Side-chain replacements in an antibody Fv against a GIY-YIG domain protein

The starting design was an antibody Fv, a pair of heavy and light variable domains, set against a GIY-YIG domain-containing protein from the bacterial candidate phyla. All structures were generated by a model, and effects on binding were predicted from them rather than measured.

Target sequence: MWYVYILLCRGNSYYIGITNDLERRFKDHQEGKGGAYTKSHKPIRLVYSEPHPDRSSALKREIQLKKLSRIKKEKLVAEIKITL

Starting design: VH: EVQLLESGGGLVQPGGSLRLSCAASGFTGDDYQDSWVRQAPGKGLEWVSSIYAVTGSTYYADSVKGRFTISRDNSKNTLYLQMNSLRAEDTAVYYCARIDYETEDPDGDPAVWGQGTTVTVSS VL: QAVLTQPASLSASPGASASLTCTLRSGIRVGLYWIYWYQQKPGSPPQYLLRYLSDSNKQQGSGVPSRFSGSKDASANAGILLISGLQSEDEADYYCMIEYGLRWVFGGGTKLTVL

Modelled complex:
């Protein structure tokens, strides 16, 4: 199972990536092992994820999400249902 | 010493309006999220709204969306909550709270609460 | 299905330990979230205690005694607040919170009684 995910980073920026292991990848980002962007833009938290059957599907979706405006990214993240 | 101080609570009739204020002092960072959280009598904490300081991005609980507006005046270092079309279920103590994302200082608290201000919506 | 579930009450004796749980809904993995803990005494606002992501990523609130600590139980999908050496002043309501998406989500709170 692959995931496309969005991190909220310091300065209110979004980072978009893919992984087959969300918990390990998030830990890597928190420890500064997630790549150049999150070394210089410290991640705050995970705000979105969606499952994909393979890496190719996740990669295509990642490209689509990276093209979205900030407003459209926020709309996507806000669709998370919370039963309170 | 950091401090958040709420004001503007009171008694209001259903359908009425009220504006809450939260004055911030002693904070040195600018990468934070301010929130309003309410607590109805005898009940738990309920998130109402947030504003991210750097971008001004705002977020609302479904129960208040379209009726409440969160804003900041950076020149006064003050957070606001404009509450319109008030209902009995909006009766609560309203707290402002801050999460500071720039806290690399081990002595600095990332989360700070105000003392609260009471809103009563009753005929 | 609540996002965060806390037991409504817990009792413990002075000098003992209390373990307060904050269980995340199935499908929301505790390993991905900072768990914030707050204490609230009657008539007072909530006060920040600590937050916990992992043993290498945690923060104790200013002036919060070291007998308060955070952890996680991955098998139970829960955050844990441990209070050791219980004192009468620890009698309070305790709330957990996560930042979930763009929202803050609170647990229902646990009333801790020290007898």
């Amino acid at each position: 199972m692959w995931y496309v995910y969005i991190l909220l980073c310091r300065g209110n920026s979004y980072y978009i990536g893919i992984t087959n292991d969300l918990e390990r990848r998030f830990k890597d980002h928190q420890e500064g092992k997630g790549g150049a962007y999150t070394k210089s833009h410290k991640p705050i938290r995970l705000v979105y994820s969606e499952p994909h059957p393979d890496r190719s599907s996740a990669l295509k979706r990642e490209i689509q999400l990276k093209k979205l405006s900030r407003i459209k990214k926020e709309k996507l993240v806000a669709e998370i249902k919370i039963t309170l | 010493e950091v401090q958040l101080l709420e004001s503007g609570g009171g008694l209001v009739q259903p359908g009425g309006s009220l504006r809450l204020s939260c004055a911030a002092s002693g904070f040195t960072g600018d990468d934070y999220q301010d929130s309003w959280v309410r607590q109805a009598p005898g009940k738990g904490l309920e998130w109402v709204s947030s504003i991210y300081a750097v971008t001004g991005s705002t977020y609302y609980a479904d129960s208040v969306k379209g009726r409440f507006t969160i804003s900041r005046d950076n020149s006064k270092n003050t957070l606001y909550l404009q509450m319109n079309s008030l209902r009995a279920e909006d009766t609560a103590v309203y707290y402002c709270a801050r999460i500071d994302y720039e806290t690399e200082d081990p002595d600095g608290d990332p989360a700070v609460w105000g003392q609260g201000t009471t809103v009563t919506v009753s005929s | 299905q609540a996002v965060l579930t806390q037991p409504a009450s817990l009792s413990a004796s002075p000098g003992a330990s209390a373990s307060l749980t904050c269980t995340l809904r199935s499908g929301i993995r505790v390993g991905l979230y900072w768990i914030y803990w707050y204490q609230q005494k009657p008539g007072s606002p909530p006060q920040y205690l600590l937050r916990y992501l992992s043993d290498s990523n945690k923060q104790q609130g200013s002036g919060v005694p070291s007998r308060f600590s955070g952890s996680k139980d991955a098998s139970a999908n829960a955050g844990i607040l441990l209070i050791s050496g219980l004192q009468s002043e620890d009698e309070a309501d305790y709330y957990c919170m996560i930042e979930y998406g763009l929202r803050w989500v609170f647990g229902g709170g646990t009333k801790l009684t020290v007898l």

Numbering runs sequentially along each chain rather than by an antibody scheme, and binder residues are marked heavy or light.

The heavy chain sat mainly over the target loop R10, G11 and N12, which it reached through heavy D31, Y52, T55 and E104. The chains met at target R45, a strand residue that formed a salt bridge with light E99 and hydrogen bonds with heavy Y101 and the backbone of light G101. The light chain also covered more hydrophobic ground. Light L32 and L53 lay on the target helix bearing F26, while CDR-L3 rested against target V77, I80 and I82. Each variant was made from, and compared with, the best design up to that point, called the parent sequence.

1. Light L102R replaced a CDR-L3 leucine that rested against target V77. The variant was predicted to bind more tightly and became the parent sequence. The arginine still touched target V77, reached target L8, hydrogen-bonded to target N12 and Y14, and formed a salt bridge with target E74. Heavy D31 and Y52 gained contacts with the target loop, although heavy S57 lost its hydrogen bond to target E74. Arginine combines a long hydrocarbon stem with a tip that donates hydrogen bonds, and this probably outweighed the cost of approaching the positive target residues R45 and R70.

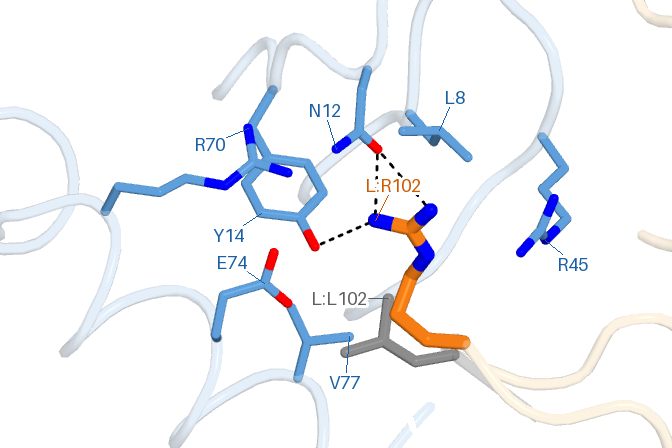
Light L102R is shown with the old side chain in gray, the new one in orange, and target residues including N12, Y14, E74 and V77 in blue. Only one of the repeated predictions is pictured each time, with dashes for its possible hydrogen bonds; the text goes by what most predictions agree on, which may be fewer bonds.

2. Heavy E104D shortened a CDR-H3 glutamate that formed a salt bridge with target R10. By the model, this variant was far less likely to bind, and it was dropped. The aspartate made no lasting contact with the target. Because the charge was unchanged, the likely cause was reach: a side chain shorter by one methylene group apparently could not meet the arginine.

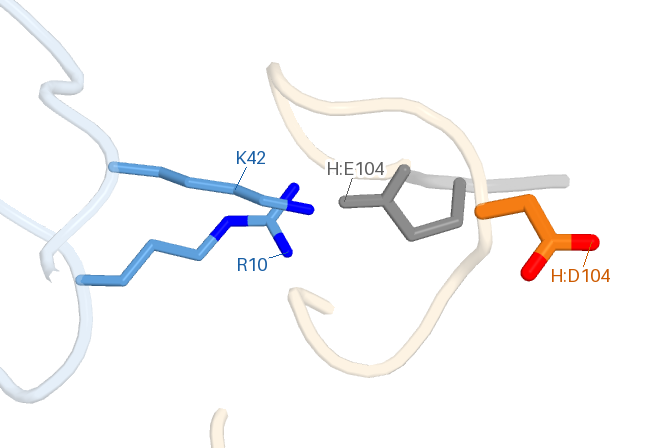
Heavy E104D is shown beside target R10 and K42.

3. Heavy Q33E put a negative charge on a CDR-H1 residue that had no regular contact with the target. Predicted binding was weaker, so the parent sequence stood. The glutamate only grazed target R45. Bringing a charge to an interface costs favorable interactions with water, and so marginal a contact may not have repaid that cost.

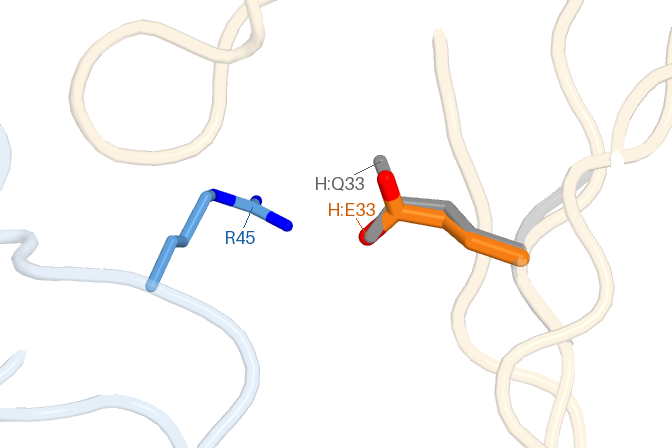
Heavy Q33E is shown with target R45.

4. Heavy V54S exchanged a CDR-H2 valine, which made no consistent target contact, for a small polar residue. The model rated the variant more likely to bind, and the serine was carried forward. It merely brushed target G11, so the contacts did not explain the gain. A smaller side chain may simply have sat more comfortably beside the target loop.

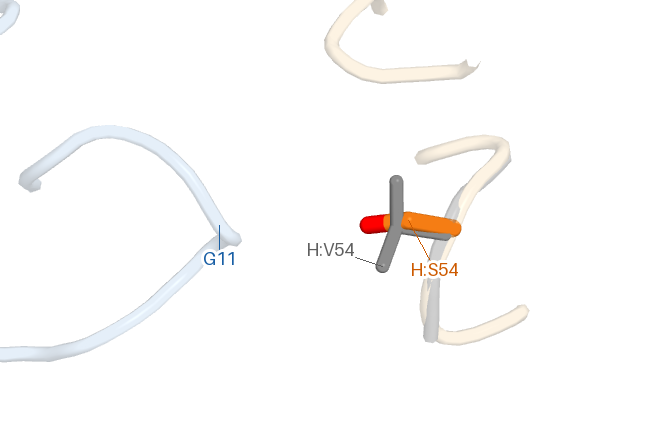
Heavy V54S is shown next to target G11.

5. Heavy Q33E/heavy A53G/light R103Y changed residues in CDR-H1, CDR-H2 and CDR-L3, none of which steadily touched the target in the parent sequence. The combination was predicted to bind more tightly, and all three replacements were kept. Heavy E33 now formed a salt bridge with target R45, light Y103 lay against target I80 and K81, and heavy G53 had no regular partner. Elsewhere, heavy D62 paired with target K81, which also came near the positive heavy K65, and light R25 met target L84. Light R102 lost its contacts with target E74 and V77, as did heavy Y52 with target G11. The new packing and charge pairs plausibly helped, but no single replacement could be credited. Heavy Q33E alone had been unfavorable in an earlier parent sequence, so either its effect depended on its surroundings or the other replacements outweighed it.

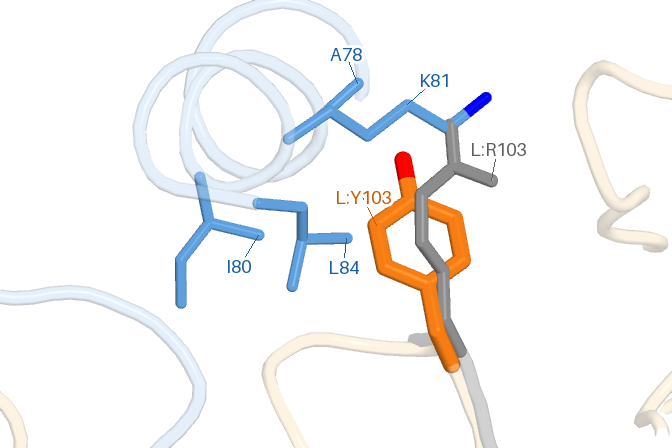
Light R103Y is shown with target A78, I80, K81 and L84.

6. Heavy D31I replaced a CDR-H1 aspartate that lay against target R10 and hydrogen-bonded to the backbone of target G11. Binding was predicted to be much weaker, and the aspartate stayed. The isoleucine made only glancing contact with target G11, and heavy E104 lost a salt bridge it had by then acquired with target K42. A hydrocarbon side chain cannot accept a hydrogen bond, which probably made it a poor match for this polar, positively charged loop.

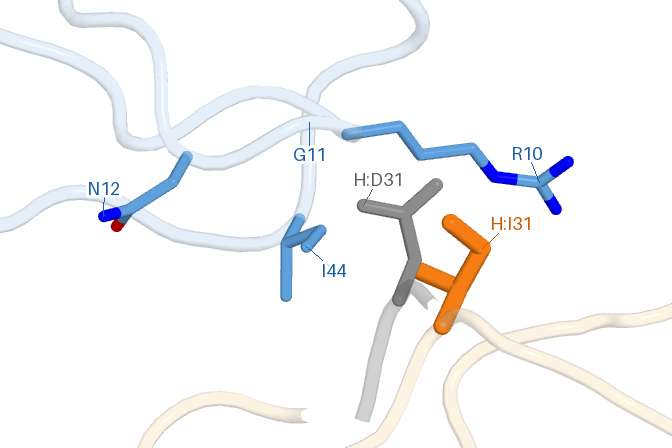
Heavy D31I is shown among target R10, G11, N12 and I44.

7. Heavy Y52Q/heavy E104Q/light Y103V altered three interface residues. Heavy Y52 had touched target N12 and I44, heavy E104 had paired with target R10 and K42, and light Y103 had covered target I80 and K81. The variant was far less likely to bind, by the model, and was set aside. Heavy Q52 kept only target N12, light V103 kept only target K81, and heavy Q104 lost its hold altogether, although light R102 regained its salt bridge with target E74. Removing the aromatic rings and the charge could each have contributed, and their shares could not be separated.

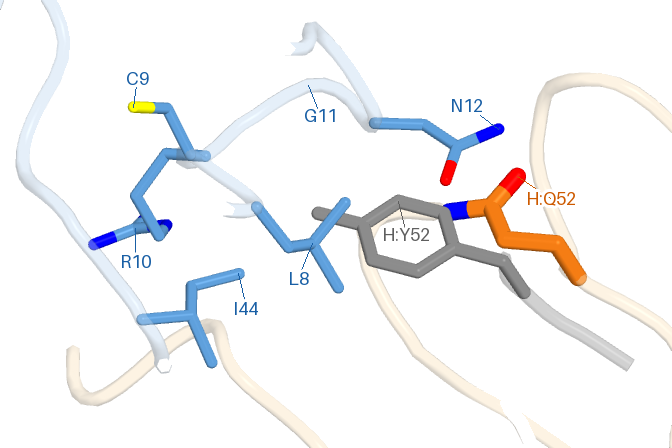
Heavy Y52Q is shown with target residues L8 through N12 and I44.

8. Heavy D31N/heavy P106D/light L53Q changed the aspartate that engaged target R10 and G11, a CDR-H3 proline with no regular target contact, and a CDR-L2 leucine that lay on target F26 and Q30. The model judged binding far less likely, and none of these replacements was retained. The variant could not be placed reliably on the target, so there were no new contacts to interpret. Lost charge, altered loop shape and reduced hydrophobic packing were all possible causes.

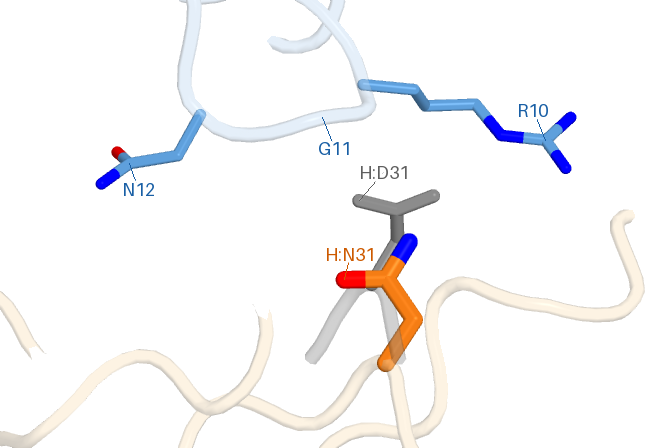
Heavy D31N is shown near target R10, G11 and N12, with the variant laid onto the pose of the parent sequence.

9. Light G101E added a side chain to the CDR-L3 glycine whose backbone hydrogen-bonded to target R45. This variant was predicted to bind much more weakly and was discarded. The backbone bond survived, but the glutamate found no salt bridge. Contacts around the target's C-terminal end shifted, and heavy D62 lost its pairing with target K81. The position may have needed glycine's small size or backbone freedom, though the contacts did not settle this.

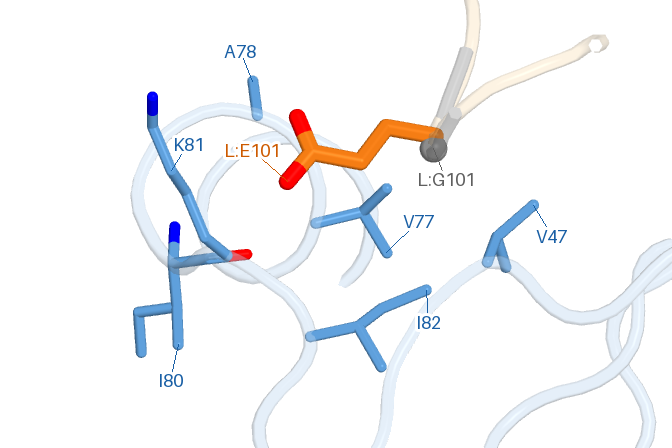
Light G101E is shown with target residues including V47, V77, I80 and K81.

10. Heavy S57R replaced a CDR-H2 serine that, in this parent sequence, hydrogen-bonded to target N12. Modelled binding weakened greatly, so the serine remained. The arginine gave up that bond and lay against target R70, while heavy E104 lost its salt bridge with target K42. Repulsion between the arginines, together with the missing hydrogen bond, was a likely explanation.

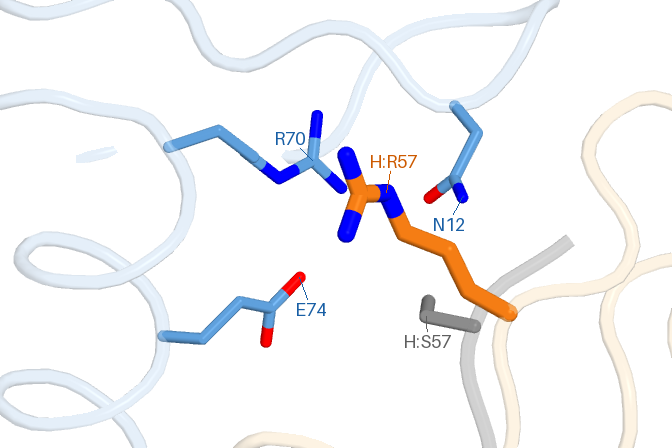
Heavy S57R is shown with target N12, R70 and E74.

11. Light R102H revisited the arginine that touched target L8, hydrogen-bonded to target N12 and Y14, and lay near target R45 and R70. By the model, the variant was much less likely to bind, and arginine was kept. Histidine held the bond to target Y14 and touched target V77, but no longer reached target L8 or N12. Heavy S57 also lost its bond to target N12, and heavy E104 its pairing with target K42. Since both leucine and histidine fared worse than arginine, the site seemed to reward length combined with hydrogen-bond donors.

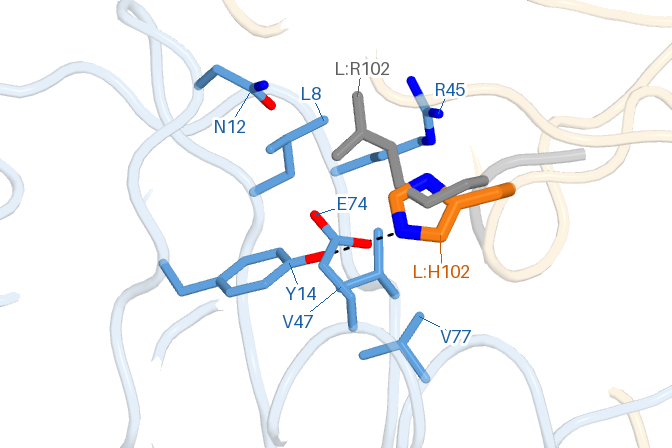
Light R102H is shown with target residues including L8, N12, Y14 and V77.

12. Light Y100L replaced a CDR-L3 tyrosine that lay against target I80 and L84 and hydrogen-bonded to target T83. Predicted binding was about the same, and the parent sequence was left as it was. Leucine preserved the hydrophobic contacts without the hydrogen bond, and new contacts appeared elsewhere, including light Y103 with target A78. Nonpolar packing therefore seemed to matter more here than the hydroxyl group.

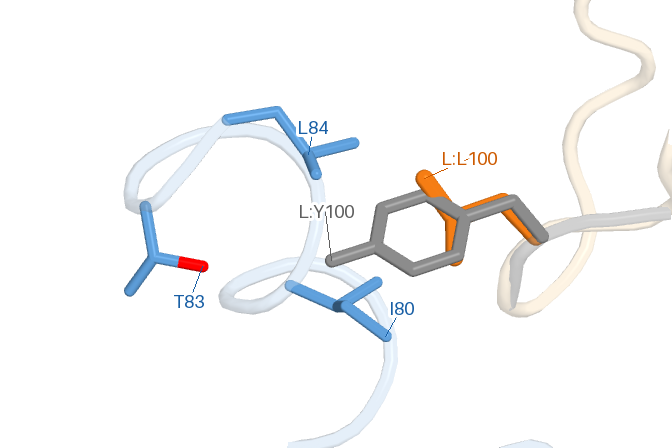
Light Y100L is shown with target I80, T83 and L84.

13. Light R29D reversed the charge of a CDR-L1 arginine that had paired with target E23 in the starting design but now only skimmed target Y3 and E23. The variant was predicted to bind more weakly and was not carried forward. The aspartate sat close to the likewise negative target E23. Repulsion was the probable cause, since charges can act on each other without tight contact.

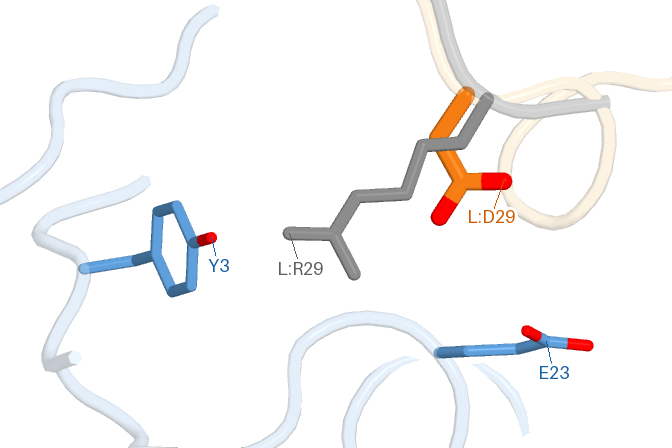
Light R29D is shown beside target Y3 and E23.

14. Light G31Q enlarged a CDR-L1 glycine that lightly touched target E23. The model found the variant about as likely to bind as the parent sequence, which was retained. The glutamine settled against target E23, and light L32 gained contact with target F26. There was evidently room for a side chain, but the added contact may have done no more than offset the cost of ordering it.

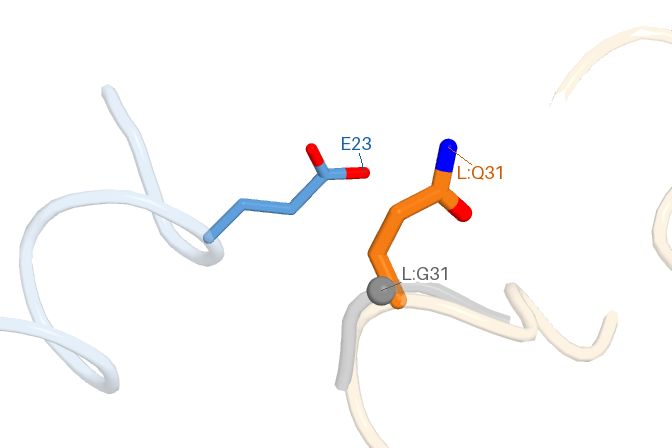
Light G31Q is shown with target E23.

15. Heavy E102D shortened a CDR-H3 glutamate that lay along target R10. Much weaker binding was predicted, and the glutamate was kept. The aspartate had no persistent target contact, and nearby heavy E104 lost its salt bridges with target R10 and K42. This suggested that heavy E102 helped to position the loop, or target R10 itself, for those charge pairs.

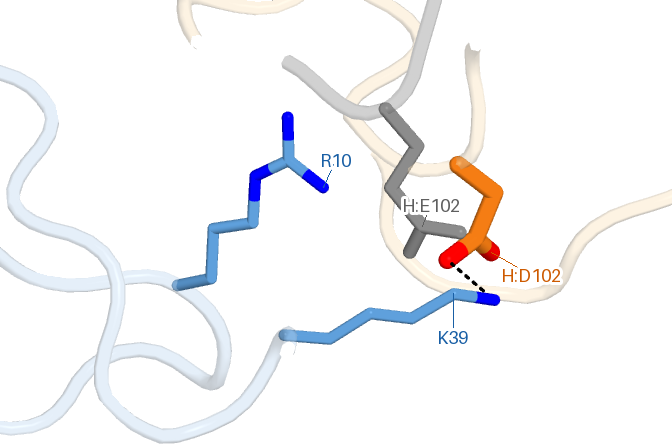
Heavy E102D is shown with target R10 and K39.

The best design overall was variant 5, which carried heavy Q33E/A53G/V54S and light L102R/R103Y. By the model, it was far more likely to bind than the starting design, although its interface was predicted with only moderate confidence.

Final design: VH: EVQLLESGGGLVQPGGSLRLSCAASGFTGDDYEDSWVRQAPGKGLEWVSSIYGSTGSTYYADSVKGRFTISRDNSKNTLYLQMNSLRAEDTAVYYCARIDYETEDPDGDPAVWGQGTTVTVSS VL: QAVLTQPASLSASPGASASLTCTLRSGIRVGLYWIYWYQQKPGSPPQYLLRYLSDSNKQQGSGVPSRFSGSKDASANAGILLISGLQSEDEADYYCMIEYGRYWVFGGGTKLTVL

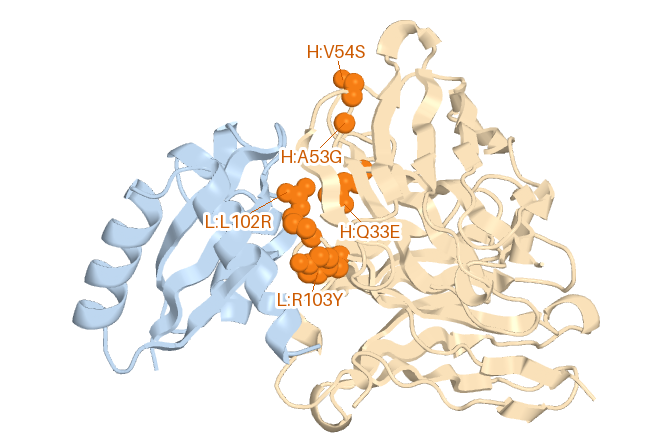
The whole final complex is shown with the target in pale blue, the binder in pale orange, and the side chains that differ from the start as orange spheres.

Taken together, the predictions favored acidic side chains facing the target's basic patch around R10, K42 and R45. Length mattered as well as charge, with glutamate strongly preferred to aspartate at heavy 102 and 104. At heavy 31, a hydrogen-bonding aspartate was preferred to isoleucine. Target R45 was held by heavy E33, heavy Y101, light E99 and the backbone of light G101, although the separate worth of these contacts was not established. Beside target N12 and Y14, the predictions favored the long, hydrogen-bond-donating arginine at light 102, and in CDR-H2 they favored small serines at heavy 54 and 57.

On the target's helices, the favored design offered nonpolar or aromatic surface. Light L32 and L53 covered the stretch from target L22 to Q30, tyrosine or leucine served at light 100 against target I80 and L84, and light Y103, tested only in combinations, lay over target I80 and K81. The predictions argued against shortening the CDR-H3 glutamates, putting glutamate in place of light G101, and adding like charges without compensating bonds, whether a positive one at heavy 57 near target R70 or a negative one at light 29 near target E23.